User: The target is a DUF1330 domain-containing protein from Rhodobacterales.

Target sequence: MKKETKMSVLVFALTTPNPNDIEALNIYIGTTKPLLEEVGAEIIQGFEISQTIVGEALPDVVTIVRYPDRAAVDRVFESTEYHALRSIRERAFLKYQIGLVLEQPSQTELNSQPPA

Starting nanobody (VHH), numbered sequentially like the target: QVQLVESGGGVVQPGRSLRLSCAASGFFYVPREMGWYRQAPGKQRELVARIHILFFLTNYADSVKGRFTISRDNSKNTMYLQMNSLKPEDTAVYYCAASGRVMGGPPIVHWGQGTQVTVSS

Structure prediction before any mutation:
Amino acid sequence: MKKETKMSVLVFALTTPNPNDIEALNIYIGTTKPLLEEVGAEIIQGFEISQTIVGEALPDVVTIVRYPDRAAVDRVFESTEYHALRSIRERAFLKYQIGLVLEQPSQTELNSQPPA
Amino acid sequence: QVQLVESGGGVVQPGRSLRLSCAASGFFYVPREMGWYRQAPGKQRELVARIHILFFLTNYADSVKGRFTISRDNSKNTMYLQMNSLKPEDTAVYYCAASGRVMGGPPIVHWGQGTQVTVSS
């Protein structure tokens, strides 16, 4: 019997919180955290950029979120709750970009593949 | 203008619990981490627990793991330290701290005034 495996999806966020509107940031966090939990998404890594070495100034913060599948990503970003946050998000962040990362097969899955 | 105000300290018997609170206000930068530090007489100030504001990741000193819990209430802009199973070794002044950065500048740390916790028979 084959085990069906959903490919989890990594989403990364590149953000610079607005230091002049901490209230909006708190509202954003308080609203989005339950949305992530509802679909089984979790923040698995975060980094704070100390300086830009080369190129255009990077955002302050990188956040990596694992979603169980692509449908879970769509449920969050297409939700009424997320769309209702637009004005709060625009206040809370000076930079806000979200990207999808193509999930690699696990090392276990790679090790079980037959050689070419 | 950053203010960190601790409360909840006191004198308790071993094995009892206390909950410390830290009310934070007046930030001119986005705080990145908040935490609790403690200083016993004649000792250096040491980390007890910290929480990252955006990622919710926590770290604990080995001596308090399993007994202490740090948490934050964004709606009140308040951080807490639940201290269970207190031991005489936990006797110290407990300080709330918040840290972050202003773009292009060094890390910034602000400290509260401290609250005394005394665990004795």
């Amino acid at each position: 019997m084959k085990k069906e495996t959903k490919m989890s999806v990594l989403v990364f966020a590149l953000t610079t919180p607005n230091p002049n509107d901490i209230e909006a940031l708190n509202i954003y966090i308080g609203t989005t955290k339950p949305l992530l939990e509802e679909v089984g998404a979790e923040i698995i890594q975060g980094f704070e950029i100390s300086q830009t070495i080369v190129g255009e100034a990077l955002p302050d913060v990188v956040t990596i979120v694992r979603y169980p599948d692509r449908a879970a990503v769509d449920r969050v970003f297409e939700s009424t709750e997320y769309h209702a946050l637009r004005s709060i998000r625009e206040r809370a962040f000076l930079k806000y970009q979200i990207g999808l990362v193509l999930e690699q097969p696990s090392q276990t899955e790679l090790n079980s593949q037959p050689p070419a | 203008q950053v203010q960190l105000v601790e409360s909840g300290g006191g004198v308790v018997q071993p094995g009892r619990s206390l909950r410390l609170s830290c009310a934070a206000s007046g930030f001119f930068y986005v705080p990145r981490e908040m935490g609790w530090y403690r200083q016993a007489p004649g000792k250096q100030r040491e980390l007890v627990a910290r929480i990252h504001i955006l990622f919710f990741l926590t770290n604990y000193a080995d001596s308090v793991k399993g007994r202490f819990t740090i948490s934050r209430d964004n709606s009140k802009n308040t951080m807490y330290l639940q201290m269970n199973s207190l031991k005489p070794e936990d006797t110290a002044v407990y300080y709330c701290a918040a840290s972050g950065r202003v773009m292009g500048g060094p890390p910034i740390v602000h400290w509260g005034q401290g609250t005394q916790v005394t665990v004795s028979s």

All structures and binding effects discussed here are computed, not measured. What does the nanobody change Phe56→Met do?

Expert: Computed binding goes down. This CDR2 position trades an aromatic ring for a flexible, sulfur-containing chain. Neither version is placed reliably on the target, so contacts cannot explain the drop. The starting sequence remains the reference, the best design so far, on which the next is built.

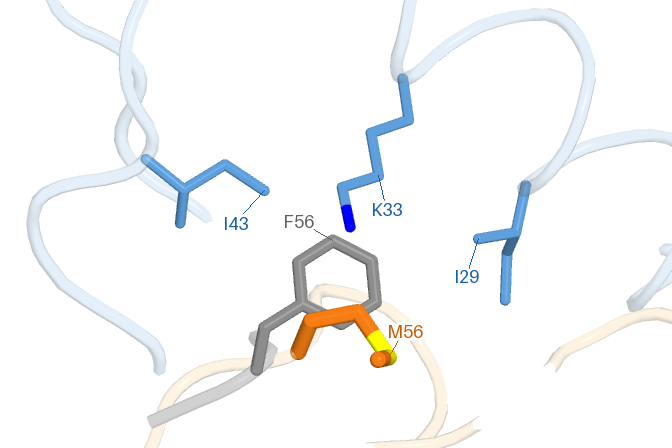
Phe56→Met, with the old side chain in gray, the new one in orange, and target Ile29, Lys33 and Ile43 in blue. Here and below, any dashes link polar atoms that lie close in one sampled model; the discussion ignores those that don't recur across predictions.

User: What about Val30→Ile?

Expert: Predicted binding is essentially unchanged. Isoleucine adds one carbon to a branched hydrophobic side chain in CDR1. The nanobody's placement is still uncertain, and the reference keeps valine.

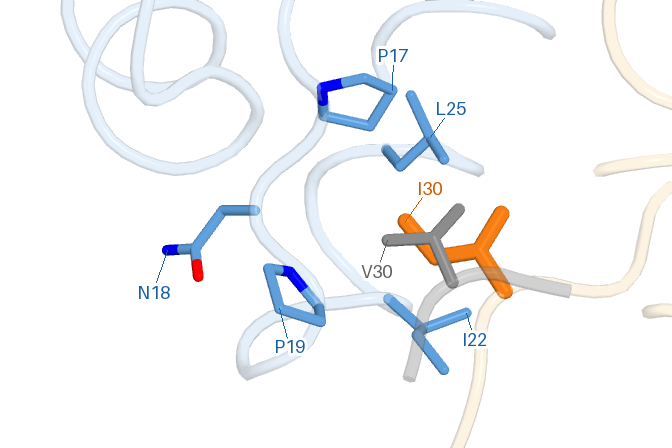
Val30→Ile, with target Pro17, Pro19, Ile22 and Leu25.

User: And Leu54→Tyr?

Expert: This design is inferior by the score and is set aside. It puts a larger ring with a polar hydroxyl into CDR2, but without a dependable model of either complex, the cause is unclear.

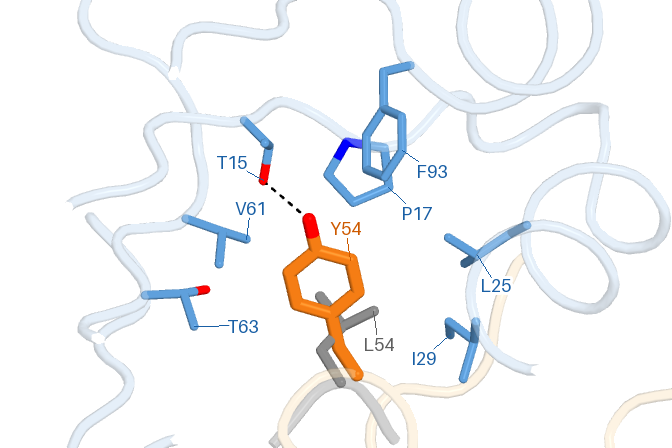
Leu54→Tyr, with target Leu25, Ile29, Val61 and Phe93.

User: How does Val30→Ile + Leu54→Phe fare?

Expert: The predicted effect is about neutral, so neither change is kept. Both side chains grow while staying hydrophobic, and the nanobody still has no settled position on the target.

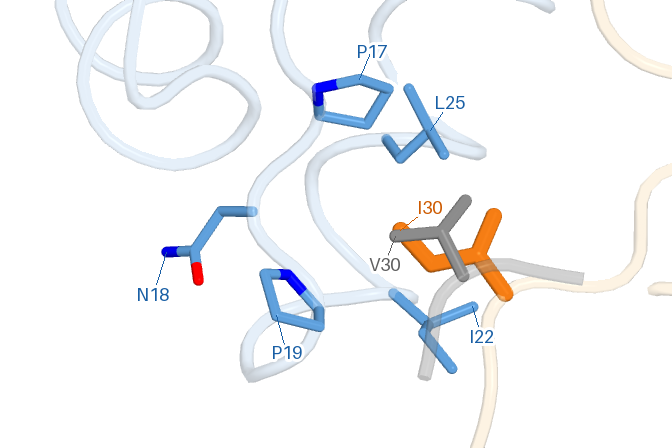
Val30→Ile, shown with target Pro17, Asn18, Pro19, Ile22 and Leu25.

User: What happens with Leu54→Trp + Phe56→Trp?

Expert: Predicted binding is reduced, and the reference stands. Two tryptophans add considerable bulk to CDR2, but their effects cannot be separated, and there are no trustworthy contacts to compare.

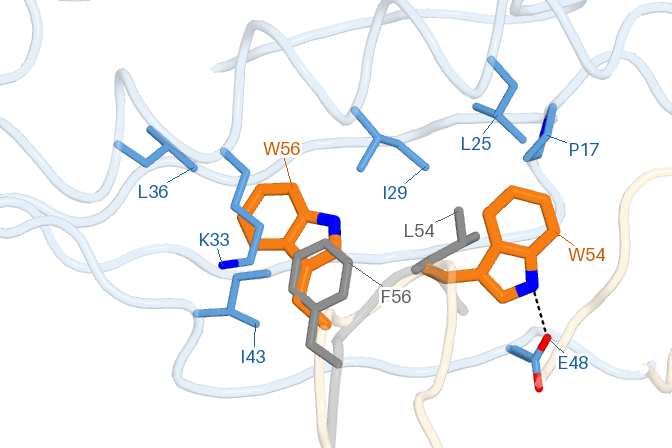
Leu54→Trp + Phe56→Trp, with target Leu25, Ile29, Lys33 and Ile43.

User: And Phe55→Leu?

Expert: The predicted effect is negative, so phenylalanine stays. Leucine keeps this CDR2 position hydrophobic but is smaller and not aromatic. The ring may matter, although the binding geometry is unresolved in both versions.

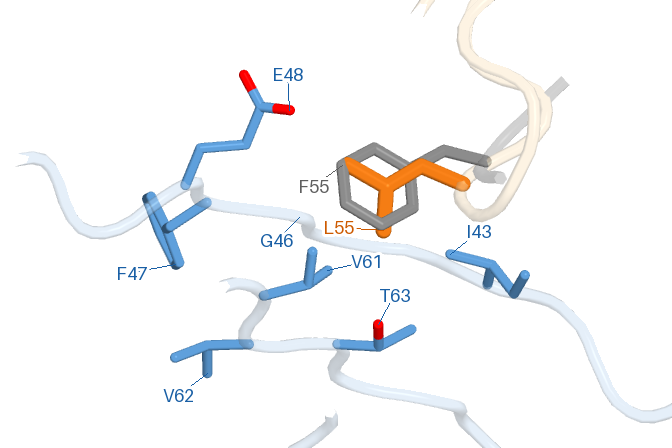
Phe55→Leu, with target Gly46, Phe47, Val61 and Thr63.

User: What does Leu54→Trp + Phe55→Leu give?

Expert: Computed binding goes down, and the pair is dropped. Adding a ring at position 54 while removing the neighboring one does not match the reference. The complex remains too uncertain to show why.

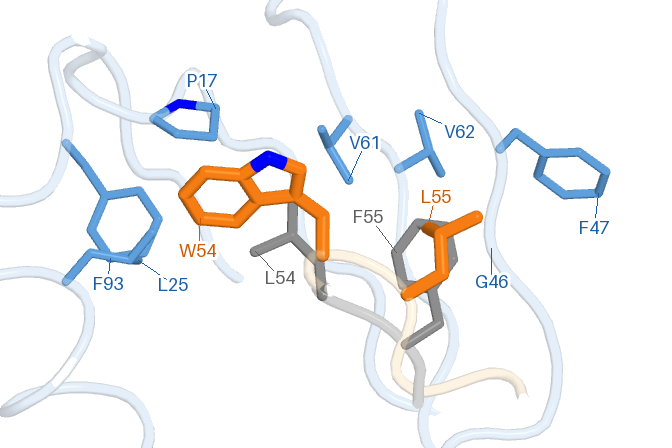
Leu54→Trp + Phe55→Leu, with target Pro17, Leu25, Phe47 and Val61.

User: What about Arg32→Tyr?

Expert: Predicted binding is greatly improved, and this design becomes the reference. The nanobody now takes a well-defined position, with Tyr32 in CDR1 resting against target Pro17, Glu48 and Val61. Tyrosine plausibly suits this mixed patch better than flexible, charged arginine, offering a flat face for proline and valine along with a polar tip.

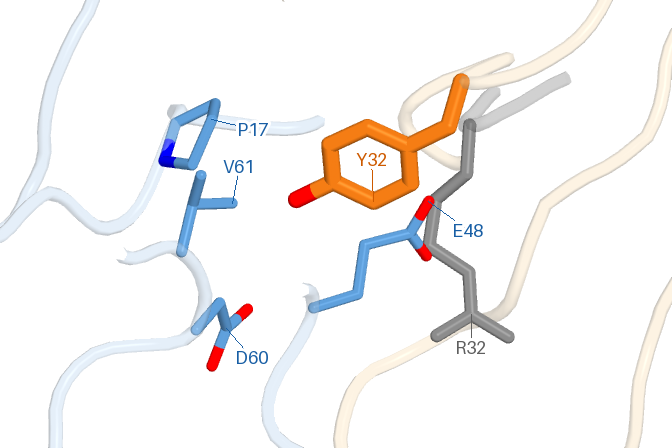
Arg32→Tyr, with target Pro17, Glu48, Asp60 and Val61.

User: And Tyr32→Asn?

Expert: Computed binding goes down sharply, so Tyr32 stays. Its packing against target Pro17, Glu48 and Val61 gives way to an uncertain placement. Short, polar asparagine probably cannot cover the same surface.

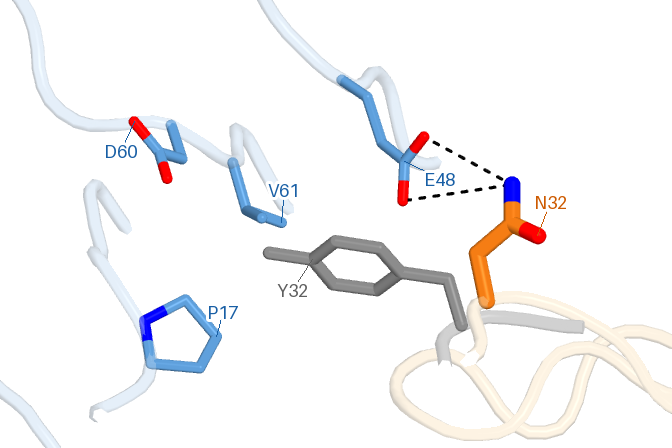
Tyr32→Asn, with target Pro17, Glu48, Asp60 and Val61.

User: How does Tyr29→Gly fare?

Expert: It is far inferior by the score and is discarded. Tyr29 in CDR1 only grazes target Pro19 and Ile22, yet with glycine the complex is no longer well defined. Such light contact hardly explains the loss. The tyrosine may help shape the loop, which glycine would loosen.

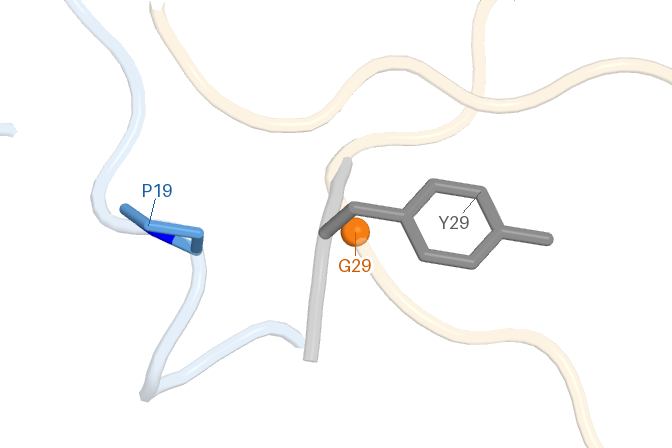
Tyr29→Gly, with target Pro19.

User: What does Phe27→Ala do?

Expert: The predicted effect is strongly negative, and the reference holds. Phe27, also in CDR1, just brushes target Pro19 and Ile22, while the alanine version has no reliable placement. Here too, the ring may support the loop more than it grips the target.

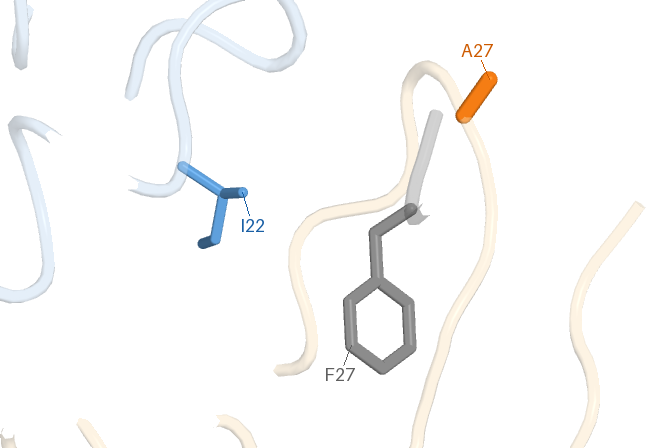
Phe27→Ala, with target Ile22.

User: And Glu33→Lys + Met103→Leu?

Expert: Computed binding goes up, and both changes enter the reference. In CDR1, Glu33 has no lasting target contact, whereas the nanobody's new Lys33 lightly touches target Glu48, where a positive charge should be more welcome. In CDR3, Met103 lies against target Thr16 and Asp60, while Leu103 only skims these and target Leu94. Neither change is tested alone, so the gain belongs to the pair.

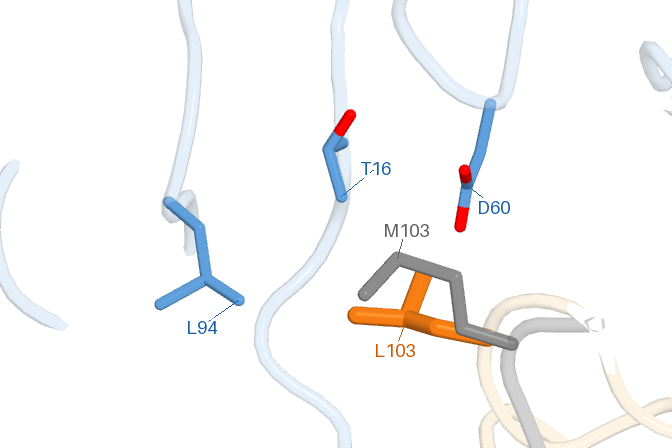
Met103→Leu, with target Thr16, Asp60 and Leu94.

User: What happens with Phe55→Trp + Phe56→Gly?

Expert: Predicted binding is reduced, so both phenylalanines stay. Phe55 sits against target Gly46, Phe47, Val61 and Thr63. Trp55 keeps the first three, reaches Ile43 and hydrogen-bonds to Thr63, while nanobody Leu54 gains contact with target Leu25. Gly56, however, loses the packing that Phe56 makes with target Ile29, Lys33 and Ile43. That loss may outweigh the additions, though this design isolates neither change.

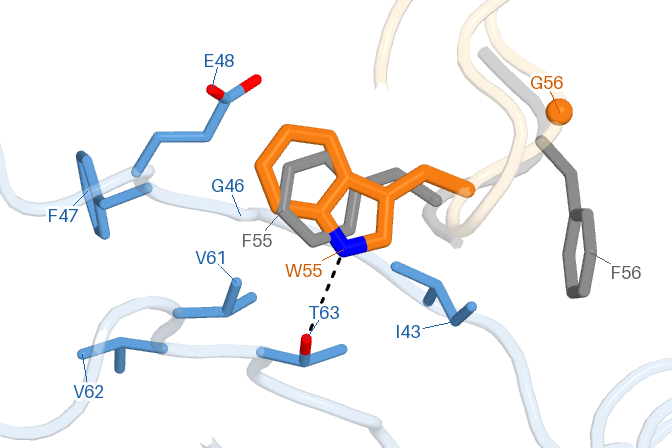
Phe55→Trp + Phe56→Gly, with target Ile43, Gly46, Phe47, Val61 and Thr63.

User: What about Val102→Arg?

Expert: This design is superior by the score and becomes the reference. Val102 in CDR3 makes no consistent contact, but Arg102 lies along target Pro19 and hydrogen-bonds to target Asn20. The gain probably comes from reach, since arginine's long stem can meet this loop while its tip donates a hydrogen bond.

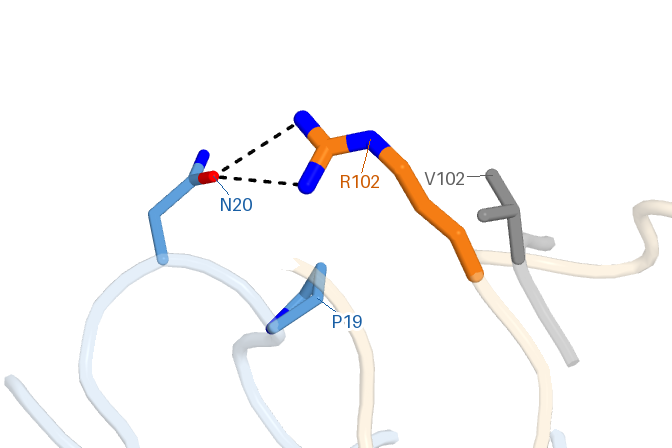
Val102→Arg, with target Pro19 and Asn20.

User: And Val30→Trp?

Expert: Computed binding goes down steeply, and valine is retained. Val30 nestles against target Pro17 and Pro19, and tryptophan extends that contact to Ile22 and Leu25. But nanobody Tyr32 loses target Pro17 and Val61, and framework Asn74 loses target Ile29. The bulky ring seems to make room for itself at the expense of other packing.

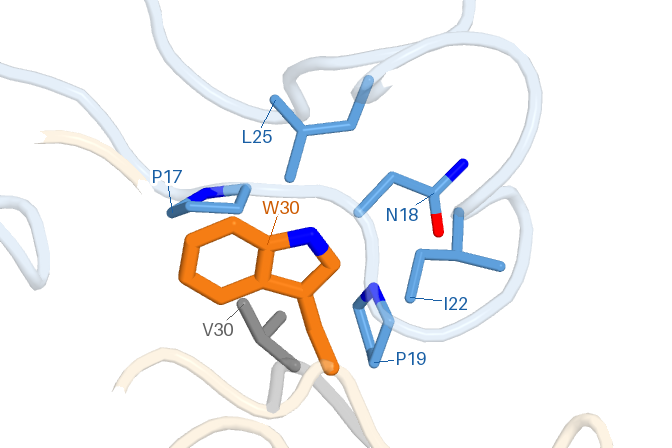
Val30→Trp, with target Pro17, Pro19, Ile22 and Leu25.

User: How does Tyr29→Asp + Tyr32→Phe fare?

Expert: Predicted binding is greatly reduced, so both tyrosines stay. In the reference, Tyr29 brushes target Pro19 and Ile22, and Tyr32 meets target Pro17, Glu48 and Val61. With the pair changed, the placement becomes unreliable. Losing the ring at position 29 could be enough, as the glycine design suggests, but the new charge or the missing hydroxyl at 32 may also contribute.

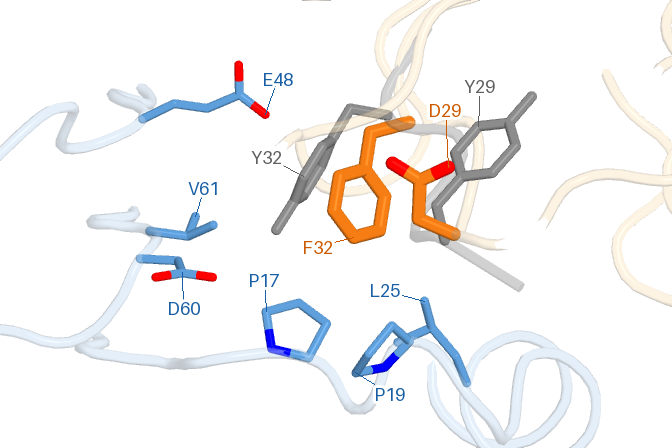
Tyr29→Asp + Tyr32→Phe, with target Pro17, Pro19, Glu48 and Val61.

User: Which design is best overall?

Expert: It is the one carrying Arg32→Tyr + Glu33→Lys + Val102→Arg + Met103→Leu. Its predicted binding is greatly improved over the start, and its interface is modelled with confidence.

Its sequence: QVQLVESGGGVVQPGRSLRLSCAASGFFYVPYKMGWYRQAPGKQRELVARIHILFFLTNYADSVKGRFTISRDNSKNTMYLQMNSLKPEDTAVYYCAASGRRLGGPPIVHWGQGTQVTVSS

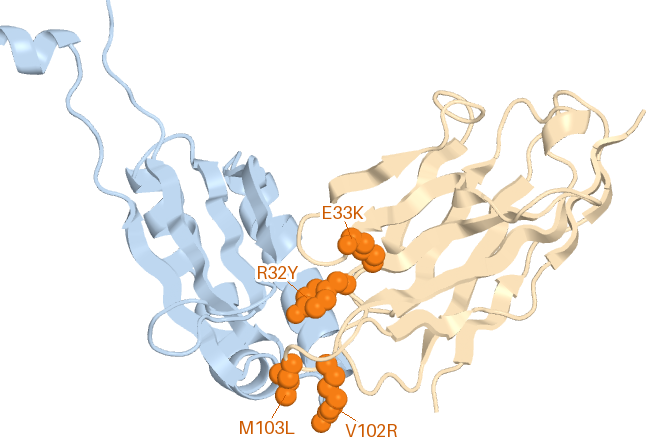
The whole final complex, with the target in pale blue, the nanobody in pale orange, and side chains that differ from the start as orange spheres.

User: What does this target want from a binder?

Expert: The predictions favor hydrophobic and aromatic packing supported by polar contacts. In CDR1, the clearest preference is tyrosine at 32, against target Pro17, Glu48 and Val61. A compact hydrophobic residue at 30 suits target Pro17 and Pro19, and nanobody Pro31 meets target Ile22. The aromatic residues at 27 and 29 are favored despite little direct contact.

In CDR2, the models favor Leu54 against target Ile29 and Val61, Phe55 against target Gly46, Phe47 and Val61, and Phe56 against target Ile29, Lys33 and Ile43. In CDR3, they favor a long hydrogen-bond donor, Arg102, reaching target Asn20, while Leu103 ends up against target Pro19 and Leu94.

In the final model, target Glu48 forms a salt bridge with nanobody Lys33 and a hydrogen bond with His52 of CDR2. Framework Arg72 hydrogen-bonds to target Asn26, and framework Asn74 rests on target Ile29. Nanobody positions 31, 52, 72 and 74 are never varied, so their preferences are untested.

The predictions argue against arginine or asparagine at 32, removing the rings at 27, 29, 55 or 56, tyrosine at 54, and tryptophan at 30. A larger side chain can touch more of the target and still lower computed binding.